# Fitting a minibinder to a MerR family regulator

The surface in question belongs to a MerR family transcriptional regulator from Actinomycetes. It is mostly helical, with leucines and alanines lying among arginines and histidines, and a short loop running through it. The binder is a helical miniprotein of 71 residues.

The target sequence: MRIGELARRAGVSTRALRYYEEQGLLHPQRTVHGHRDYPESAVSRVALIRQLYAAGLTSRLIFAVLPAIDARHLEPALLRRLLDERAGIHLKLAELQEKGRRLDMLIERATQPSAEPCPALLDSAPHGPSPTRRRGGRHSASDNTSG

The starting binder: GESFKEKMIRQAEEWLREIEEIARRSGSELSREAAELARELLREMRESSEEEASVLLILIELLLNAVKQMQ

A model of the two together, with the target as the first chain:
């Protein structure tokens, strides 16, 4: 069947089917005209992939799990490796969330009308990683006084 | 009686309890993460069609069997 009919029967978009192919989860054949061609079994396969995504699995985990579902057997060593990868993703997510929290606190301080100003003495220490621009003595821009 | 989906939910709850017990006794990070995933799959089962729930039940069984083999 063509990609449009598979999408309709499996309850997904054609964009989702192309994404599944890119992730190595779905392997269409090609017609002589280069069109994607899918067997009848692809309908149940796509529905399975959709459900595993809905359960929160990543593409990499789904790729490893599909053969295990077919065999009704998941090797503990494979599970260990995949859950280690999932844990690494979670650590990166926690790192990004912490950076977001720090930014939120900086915004909150900057918008508080009664808060003391940021301690300018240390926060205004030598600026930027690059020195001030020089000209002849190239440091003339280090302290601009515009009142 | 109980619907087929309700029987699957009850089976998944039993398998989740087993995974959680293994995680608690072993203290392993892998078993704990498997229990977290199984708990999420069970939540998805409750919101899913009967056909969808049967797929998620298979995955919970596979998680249980895998963590049992690590003991």
């Amino acid at each position: 069947m063509r990609i449009g009919e598979l999408a309709r029967r499996a309850g997904v978009s054609t964009r989702a089917l192309r994404y599944y192919e890119e992730q190595g989860l779905l392997h269409p054949q090609r017609t002589v005209h280069g069109h994607r061609d899918y067997p009848e079994s692809a309908v149940s396969r796509v529905a399975l992939i959709r459900q595993l995504y809905a359960a929160g699995l990543t593409s990499r985990l789904i790729f490893a799990v599909l053969p295990a579902i077919d065999a009704r057997h998941l090797e503990p060593a494979l599970l260990r490796r995949l859950l280690d990868e999932r844990a690494g993703i979670h650590l990166k997510l926690a790192e990004l969330q912490e950076k977001g929290r720090r930014l939120d606190m900086l915004i909150e301080r900057a918008t508080q009308p009664s808060a003391e100003p940021c301690p300018a003495l240390l926060d205004s220490a030598p600026h930027g990683p690059s020195p001030t621009r020089r000209r002849g003595g190239r440091h003339s821009a280090s302290d601009n006084t515009s009142g | 009686g109980e619907s087929f989906k309700e029987k699957m939910i009850r089976q998944a709850e039993e398998w989740l309890r087993e995974i959680e017990e293994i995680a608690r006794r072993s203290g392993s990070e892998l078993s704990r993460e498997a229990a977290e995933l199984a708990r999420e799959l069970l939540r998805e089962m409750r919101e899913s069609s009967e056909e969808e729930a049967s797929v998620l039940l298979i995955l919970i069984e596979l998680l249980l069997n895998a963590v049992k083999q690590m003991q």

Every structure here is a model, and every verdict on binding is a prediction drawn from that model rather than a measurement. Each mutant is compared with the template, meaning the best design so far, and replacements are always in the binder. The first template is the starting binder, which the modelling cannot place on the target with confidence.

## The binder's second and third helices

What happens with L30W on helix 2 and A66W on helix 3? Predicted affinity falls. Tryptophan can bury a lot of surface if it finds room, but this mutant has no reliable placement either, so there are no contacts to explain the drop.

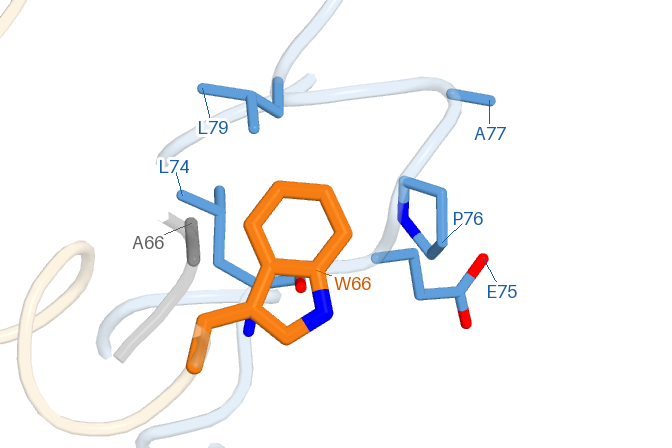
A66W near target Leu74, Pro76 and Leu79, with the old side chain in gray, the new one in orange and target residues in blue. Only one of the repeated predictions is pictured each time, with dashes for its possible hydrogen bonds; only those that persist from model to model count as bonds in the text.

How about A34P in helix 2 together with E52F in helix 3? The pair is computed to be unfavorable. The binding mode stays uncertain. Proline lacks the backbone NH that a helix relies on, so it is a plausible culprit, though the binder also loses a charge at 52.

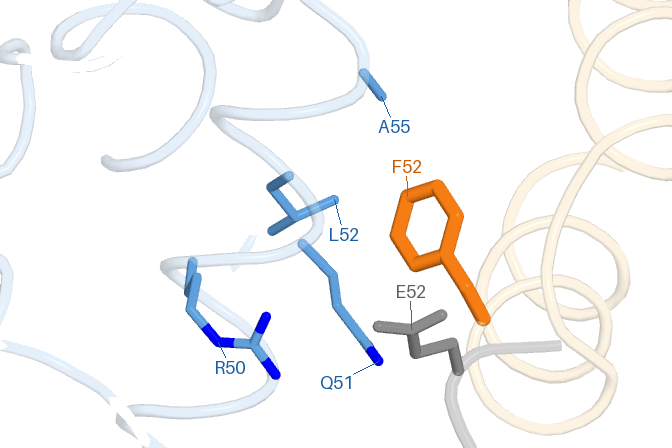
E52F beside target Arg50, Gln51 and Leu52.

What do E52Y and L62S, both on helix 3, bring? The modelled interaction gets weaker. An acid becomes aromatic and a leucine becomes small and polar. Less nonpolar surface at 62 could matter, but no dependable pose confirms it.

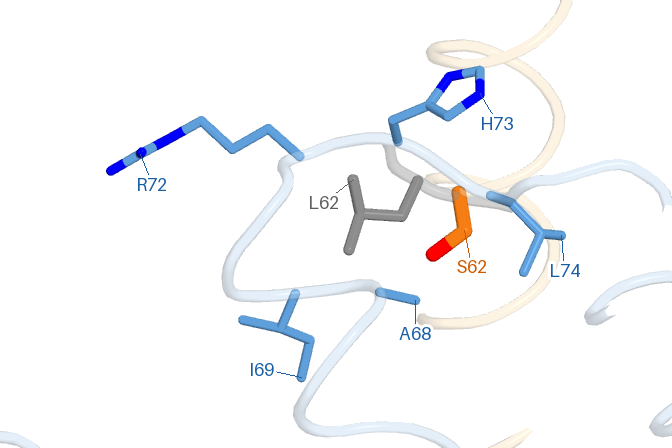
L62S with target Ile69, Arg72, His73 and Leu74.

And L30Y with L59V? This combination is predicted to diminish binding. It puts a ring on helix 2 and a shorter, less helix-friendly side chain on helix 3. The binder remains unplaced, leaving the cause open.

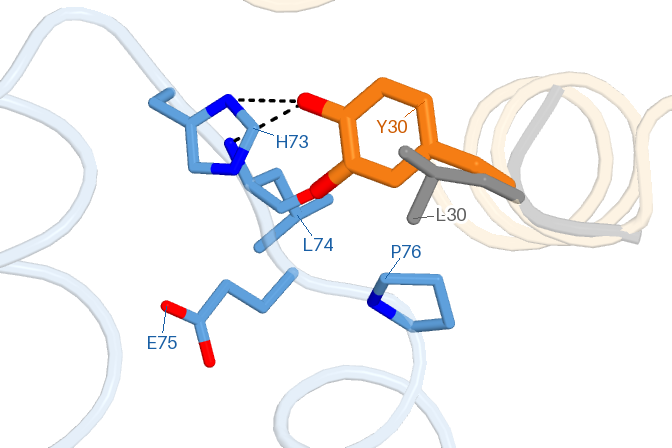
L30Y near target His73, Leu74 and Pro76, with the old binder overlaid on the new pose.

What if L30Y comes with L37H, further along helix 2? Predicted affinity drops here too, still without a trustworthy pose. Every mutant with an aromatic at 30 has lost ground, though each carries a second replacement, here a polar ring in place of leucine.

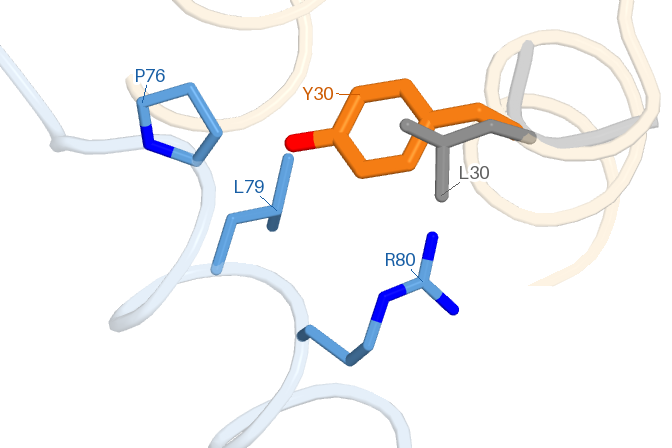
L30Y near target Pro76, Leu79 and Arg80, with the old binder overlaid on the new pose.

How do E44W, late in helix 2, and L62Y on helix 3 fare? They are computed to be unfavorable. Both add aromatic bulk, and the binder still finds no clear position from which to read an explanation.

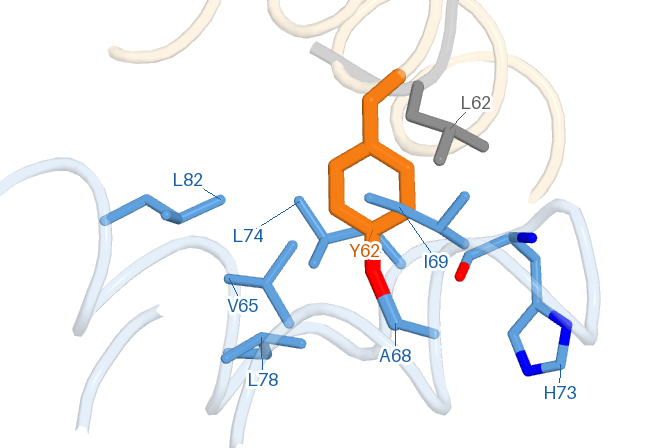
L62Y among target Val65, Ile69, His73 and Leu74.

What comes of E52L and M70E, at opposite ends of helix 3? Predicted affinity holds about level. A negative charge effectively moves along the helix, and the placement is as doubtful as before.

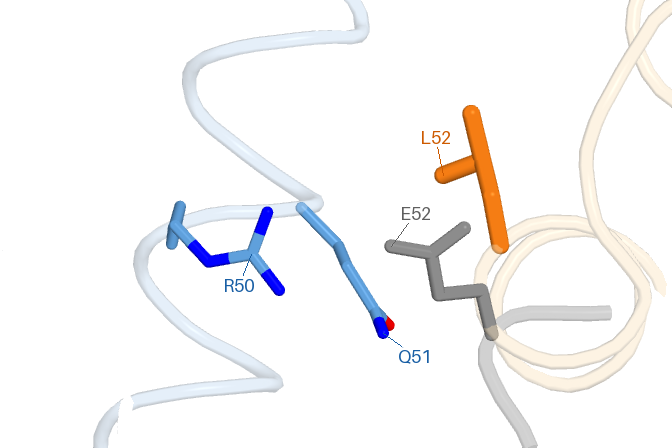
E52L next to target Arg50 and Gln51.

What about E36K on helix 2 with A66V on helix 3? The modelled interaction is essentially unchanged. A charge reversal and a modest increase in size leave the pose unresolved, and the starting binder is still the template.

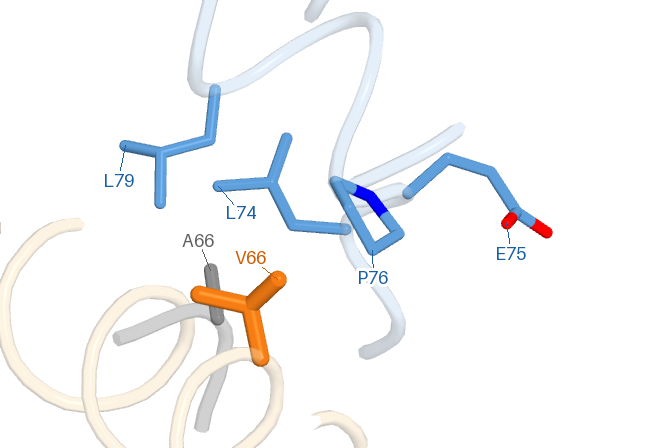
A66V near target Leu74, Pro76 and Leu79.

## Facing the target's leucines

What follows from V55N and L63I on helix 3? Predicted affinity rises sharply, and the binder now takes up a well-defined position. Its Asn55 rests against target Leu48, and its Ile63 against target Leu79. Isoleucine keeps the nonpolar character of leucine in a different shape, while asparagine may suit a spot where a leucine lies near the target's polar Gln51. Neither is tested alone, so they share the credit, and both go into the new template.

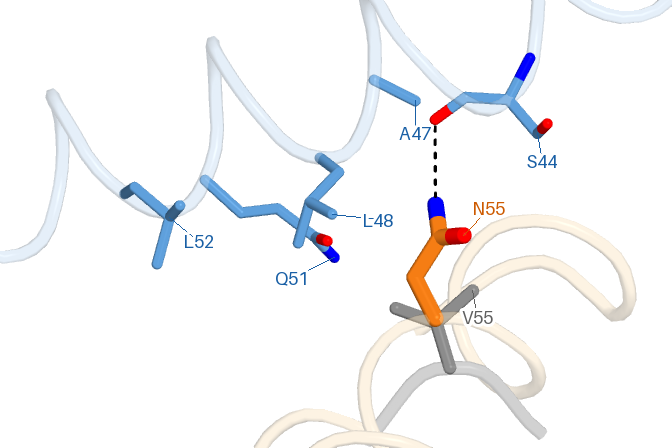
V55N with target Ser44, Ala47, Leu48 and Gln51.

On this template, what do E40Y in helix 2 and A66W in helix 3 do? The modelled interaction gets much weaker, and the pose becomes unreliable. In the template, binder Glu40 forms a salt bridge with target Arg86, and binder Ala66 nestles against target Leu74 and Leu79. Tyrosine cannot supply the charge, and tryptophan probably needs more room than the alanine's site offers. Either could be enough to unseat the binder.

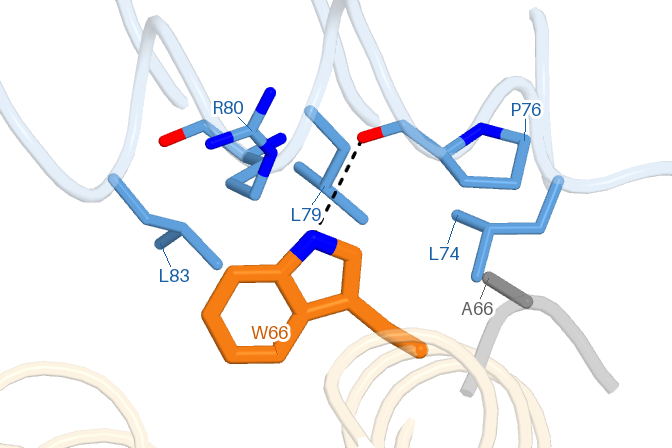
A66W among target Leu74, Pro76, Leu79 and Leu83.

How does helix 3 take N55F and M70Q? They are predicted to diminish binding greatly. Binder Phe55 leaves the asparagine's partner, target Leu48, for target Gln51, Leu52 and Ala55, while binder Leu56 loses its contact with that Gln51. Binder Gln70 touches target Pro76 just as the methionine does, and binder Glu61 gains a salt bridge to target Arg72. The large ring may be prying this end of the helix out of position, a cost the new ion pair apparently cannot repay.

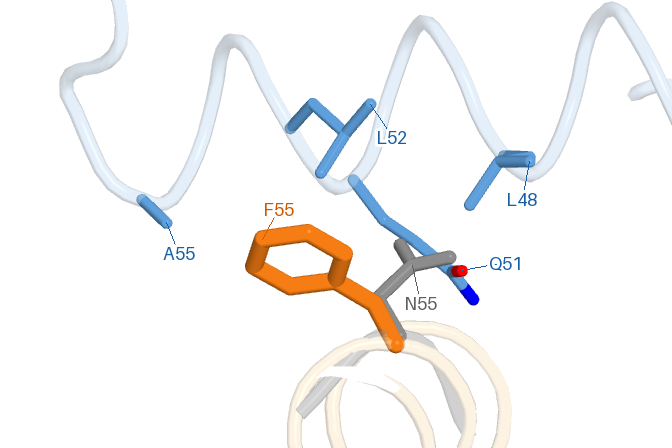
N55F with target Leu48, Gln51, Leu52 and Ala55, with the old binder overlaid on the new pose.

What is the effect of E33D on helix 2 and L62R on helix 3? Predicted affinity falls steeply, and the binder loses its defined placement. In the template, binder Glu33 lies against target Leu83, and binder Leu62 sits against the target loop of Arg72, His73 and Leu74. Aspartate has less reach, and arginine brings a positive charge up to another arginine. With serine and tyrosine also appearing in weaker mutants, leucine looks well suited to 62, although no mutant isolates it.

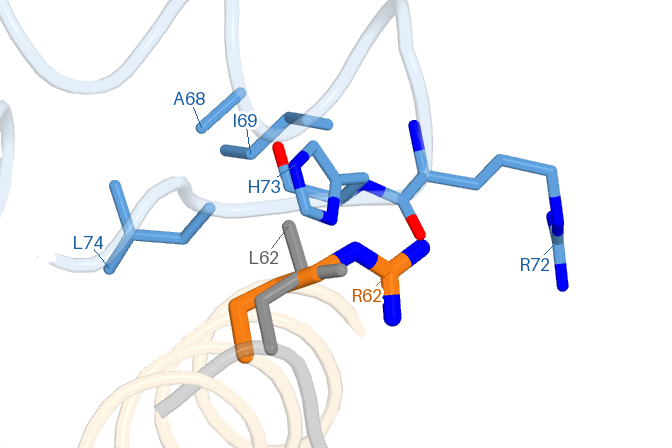
L62R beside target Arg72, His73 and Leu74.

What about L37V on helix 2 with N55H on helix 3? This mutant is computed to be unfavorable. Binder Leu37 touches target Leu83 and Arg86, whereas the shorter valine reaches only the arginine. Histidine at 55 keeps the asparagine's contact with target Leu48. The lost nonpolar contact is the visible difference, though the bulkier ring could also contribute.

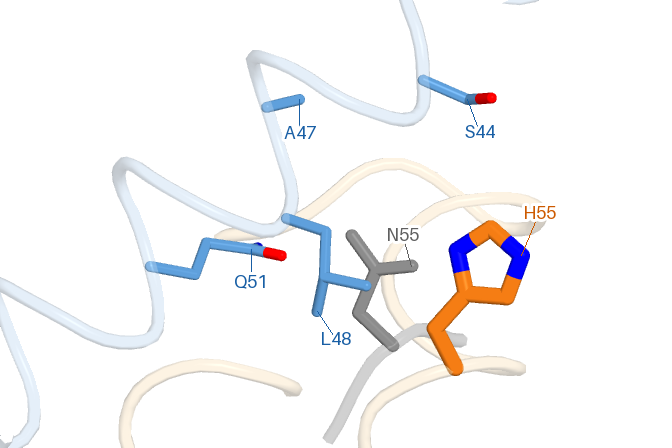
N55H with target Ser44, Ala47, Leu48 and Gln51.

And E36A on helix 2 combined with I63E on helix 3? The modelled interaction weakens drastically, and no credible pose remains. Binder Glu36 only grazes target Arg86, so there seems little to lose there. Binder Ile63, however, lies against target Leu79, and burying a carboxylate among leucines is costly. That makes I63E the likelier cause.

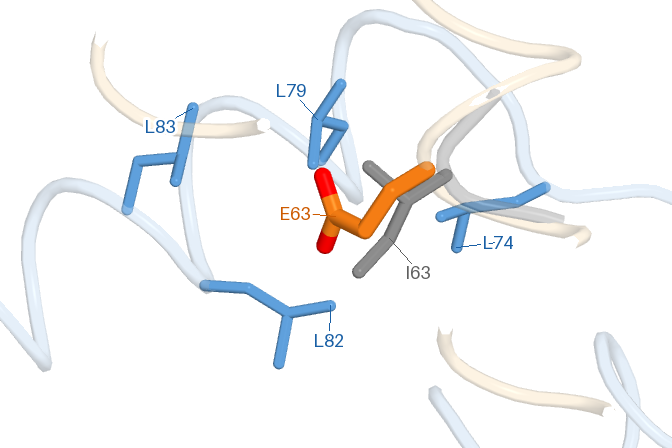
I63E among target Leu74, Leu79, Leu82 and Leu83, with the mutant overlaid on the template's pose.

## Around the target's Arg86 and the edges of the site

What happens with E40D in helix 2 and A66G in helix 3? The pair is predicted to boost binding greatly. Binder Asp40 keeps the glutamate's salt bridge to target Arg86 and adds contact with target Ala55. Binder Gly66 merely brushes target Leu79, giving up the alanine's packing against that residue and target Leu74.

Elsewhere, binder Glu33 now lies along target Arg86 and hydrogen bonds to target His90, and binder Leu37 reaches target Leu82. The smaller side chains may let the helices settle closer, which would outweigh glycine's usual cost in a helix. Their separate shares are unknown, and both are carried into the template.

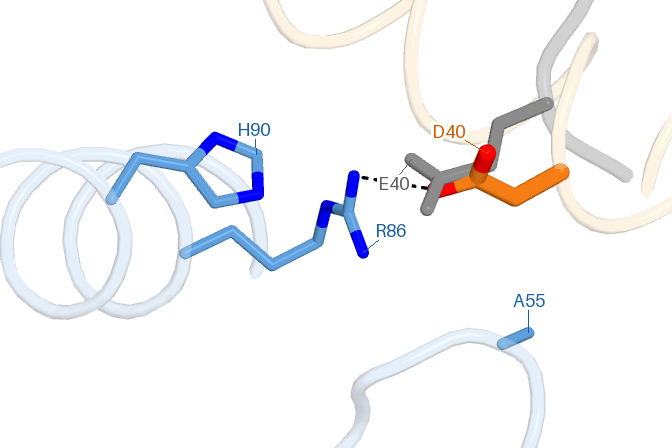
E40D with target Ala55, Arg86 and His90.

What do E29S, early in helix 2, and N65D on helix 3 contribute? Predicted affinity falls. Binder position 29 has no lasting target contact before or after. Asp65, unlike the asparagine it replaces, hydrogen bonds to target His73 and the backbone of target Leu74.

But the pose shifts, and binder Glu33 loses its packing and salt bridge with target Arg86 and its hydrogen bond to target His90. Binder Glu36 picks up a bridge to that arginine, binder Leu37 meets target Leu83, and binder Asn55 bonds to target Gln51. These gains seem to be worth less than Glu33's hold.

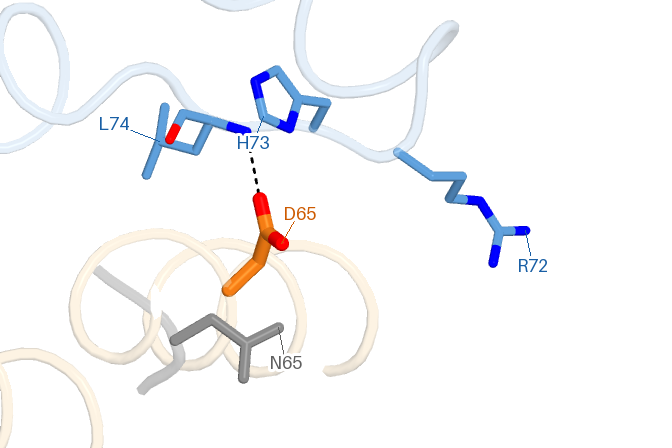
N65D beside target Arg72, His73 and Leu74.

How about E52K and L56S, a turn apart on helix 3? They are computed to be strongly unfavorable. Binder Glu52 lies against target Ala47 and Gln51 and forms a salt bridge with target Arg50. Lysine retains only Gln51, adding a backbone hydrogen bond there, and probably repels the arginine. Serine at 56 trades the leucine's packing against that glutamine for a hydrogen bond. The binder also shifts as in the previous mutant, with the same gains and the same losses at Glu33, which likely compounds the damage.

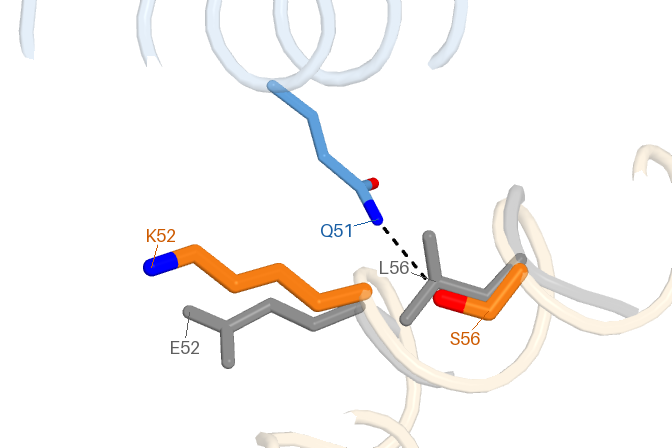
E52K and L56S around target Gln51, with the old binder overlaid on the new pose.

What do E51I and Q69R, near the two ends of helix 3, change? The modelled interaction gets weaker. Binder Ile51 sits against target Ser44, which the glutamate only skims. Binder Arg69 leans on target His73, replacing the glutamine's faint contact with target Pro76. The pose moves again, bringing binder Glu36 to target Arg86, binder Leu37 to target Leu83, and binder Glu52 into a backbone hydrogen bond with target Gln51. Binder Glu33 once more lets go of target Arg86 and His90, suggesting that extra contact at the edges does not make up for that loss.

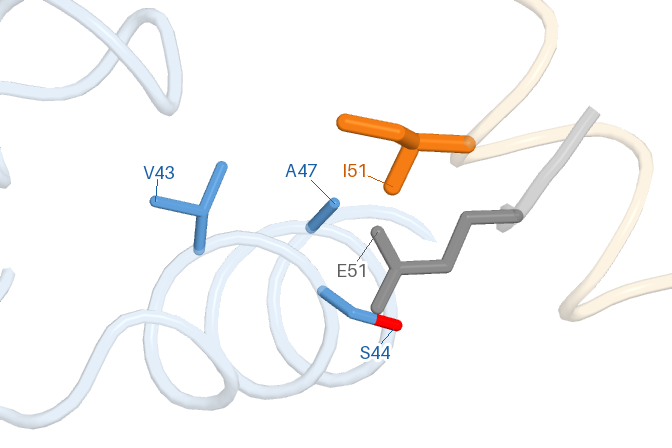
E51I with target Val43, Ser44 and Ala47.

## What this surface asks of a binder

The best design carries V55N, L63I, E40D and A66G. It has a confidently modelled interface and far higher predicted affinity than the start.

Its sequence: GESFKEKMIRQAEEWLREIEEIARRSGSELSREAAELARDLLREMRESSEEEASNLLILIELILNGVKQMQ

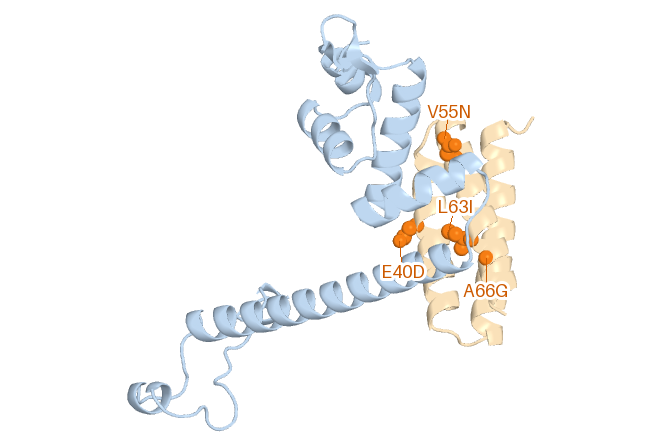
The whole final complex, with the target in pale blue, the binder in pale orange and the side chains that differ from the start as orange spheres.

The predictions favor acids facing the target's arginines. On helix 2, binder Glu33 and Asp40 both pair with target Arg86, and Glu33 also reaches target His90. On helix 3, binder Glu52 pairs with target Arg50.

Between these charges, the models favor medium and small nonpolar side chains. Binder Leu30 and Ala34 cover target Leu83, and binder Leu37 meets target Leu82. Binder Ile58 and Leu59 lie against target Ile69, while binder Leu62 fits the loop from Arg72 to Leu74. Binder Leu56 on target Gln51 and binder Met70 on target Arg80 round out the packing.

Compact residues are favored at 55 and 66, here asparagine and glycine. Position 63 appears to need a nonpolar residue, although Ile63 is not among the final model's main contacts.

Since replacements come in pairs, the cautions are inferences. The predictions argue against aromatic bulk at 30, 55 and 66, charge at 62 or 63, lysine at 52, and new edge contacts that come at the price of binder Glu33's hold on target Arg86 and His90.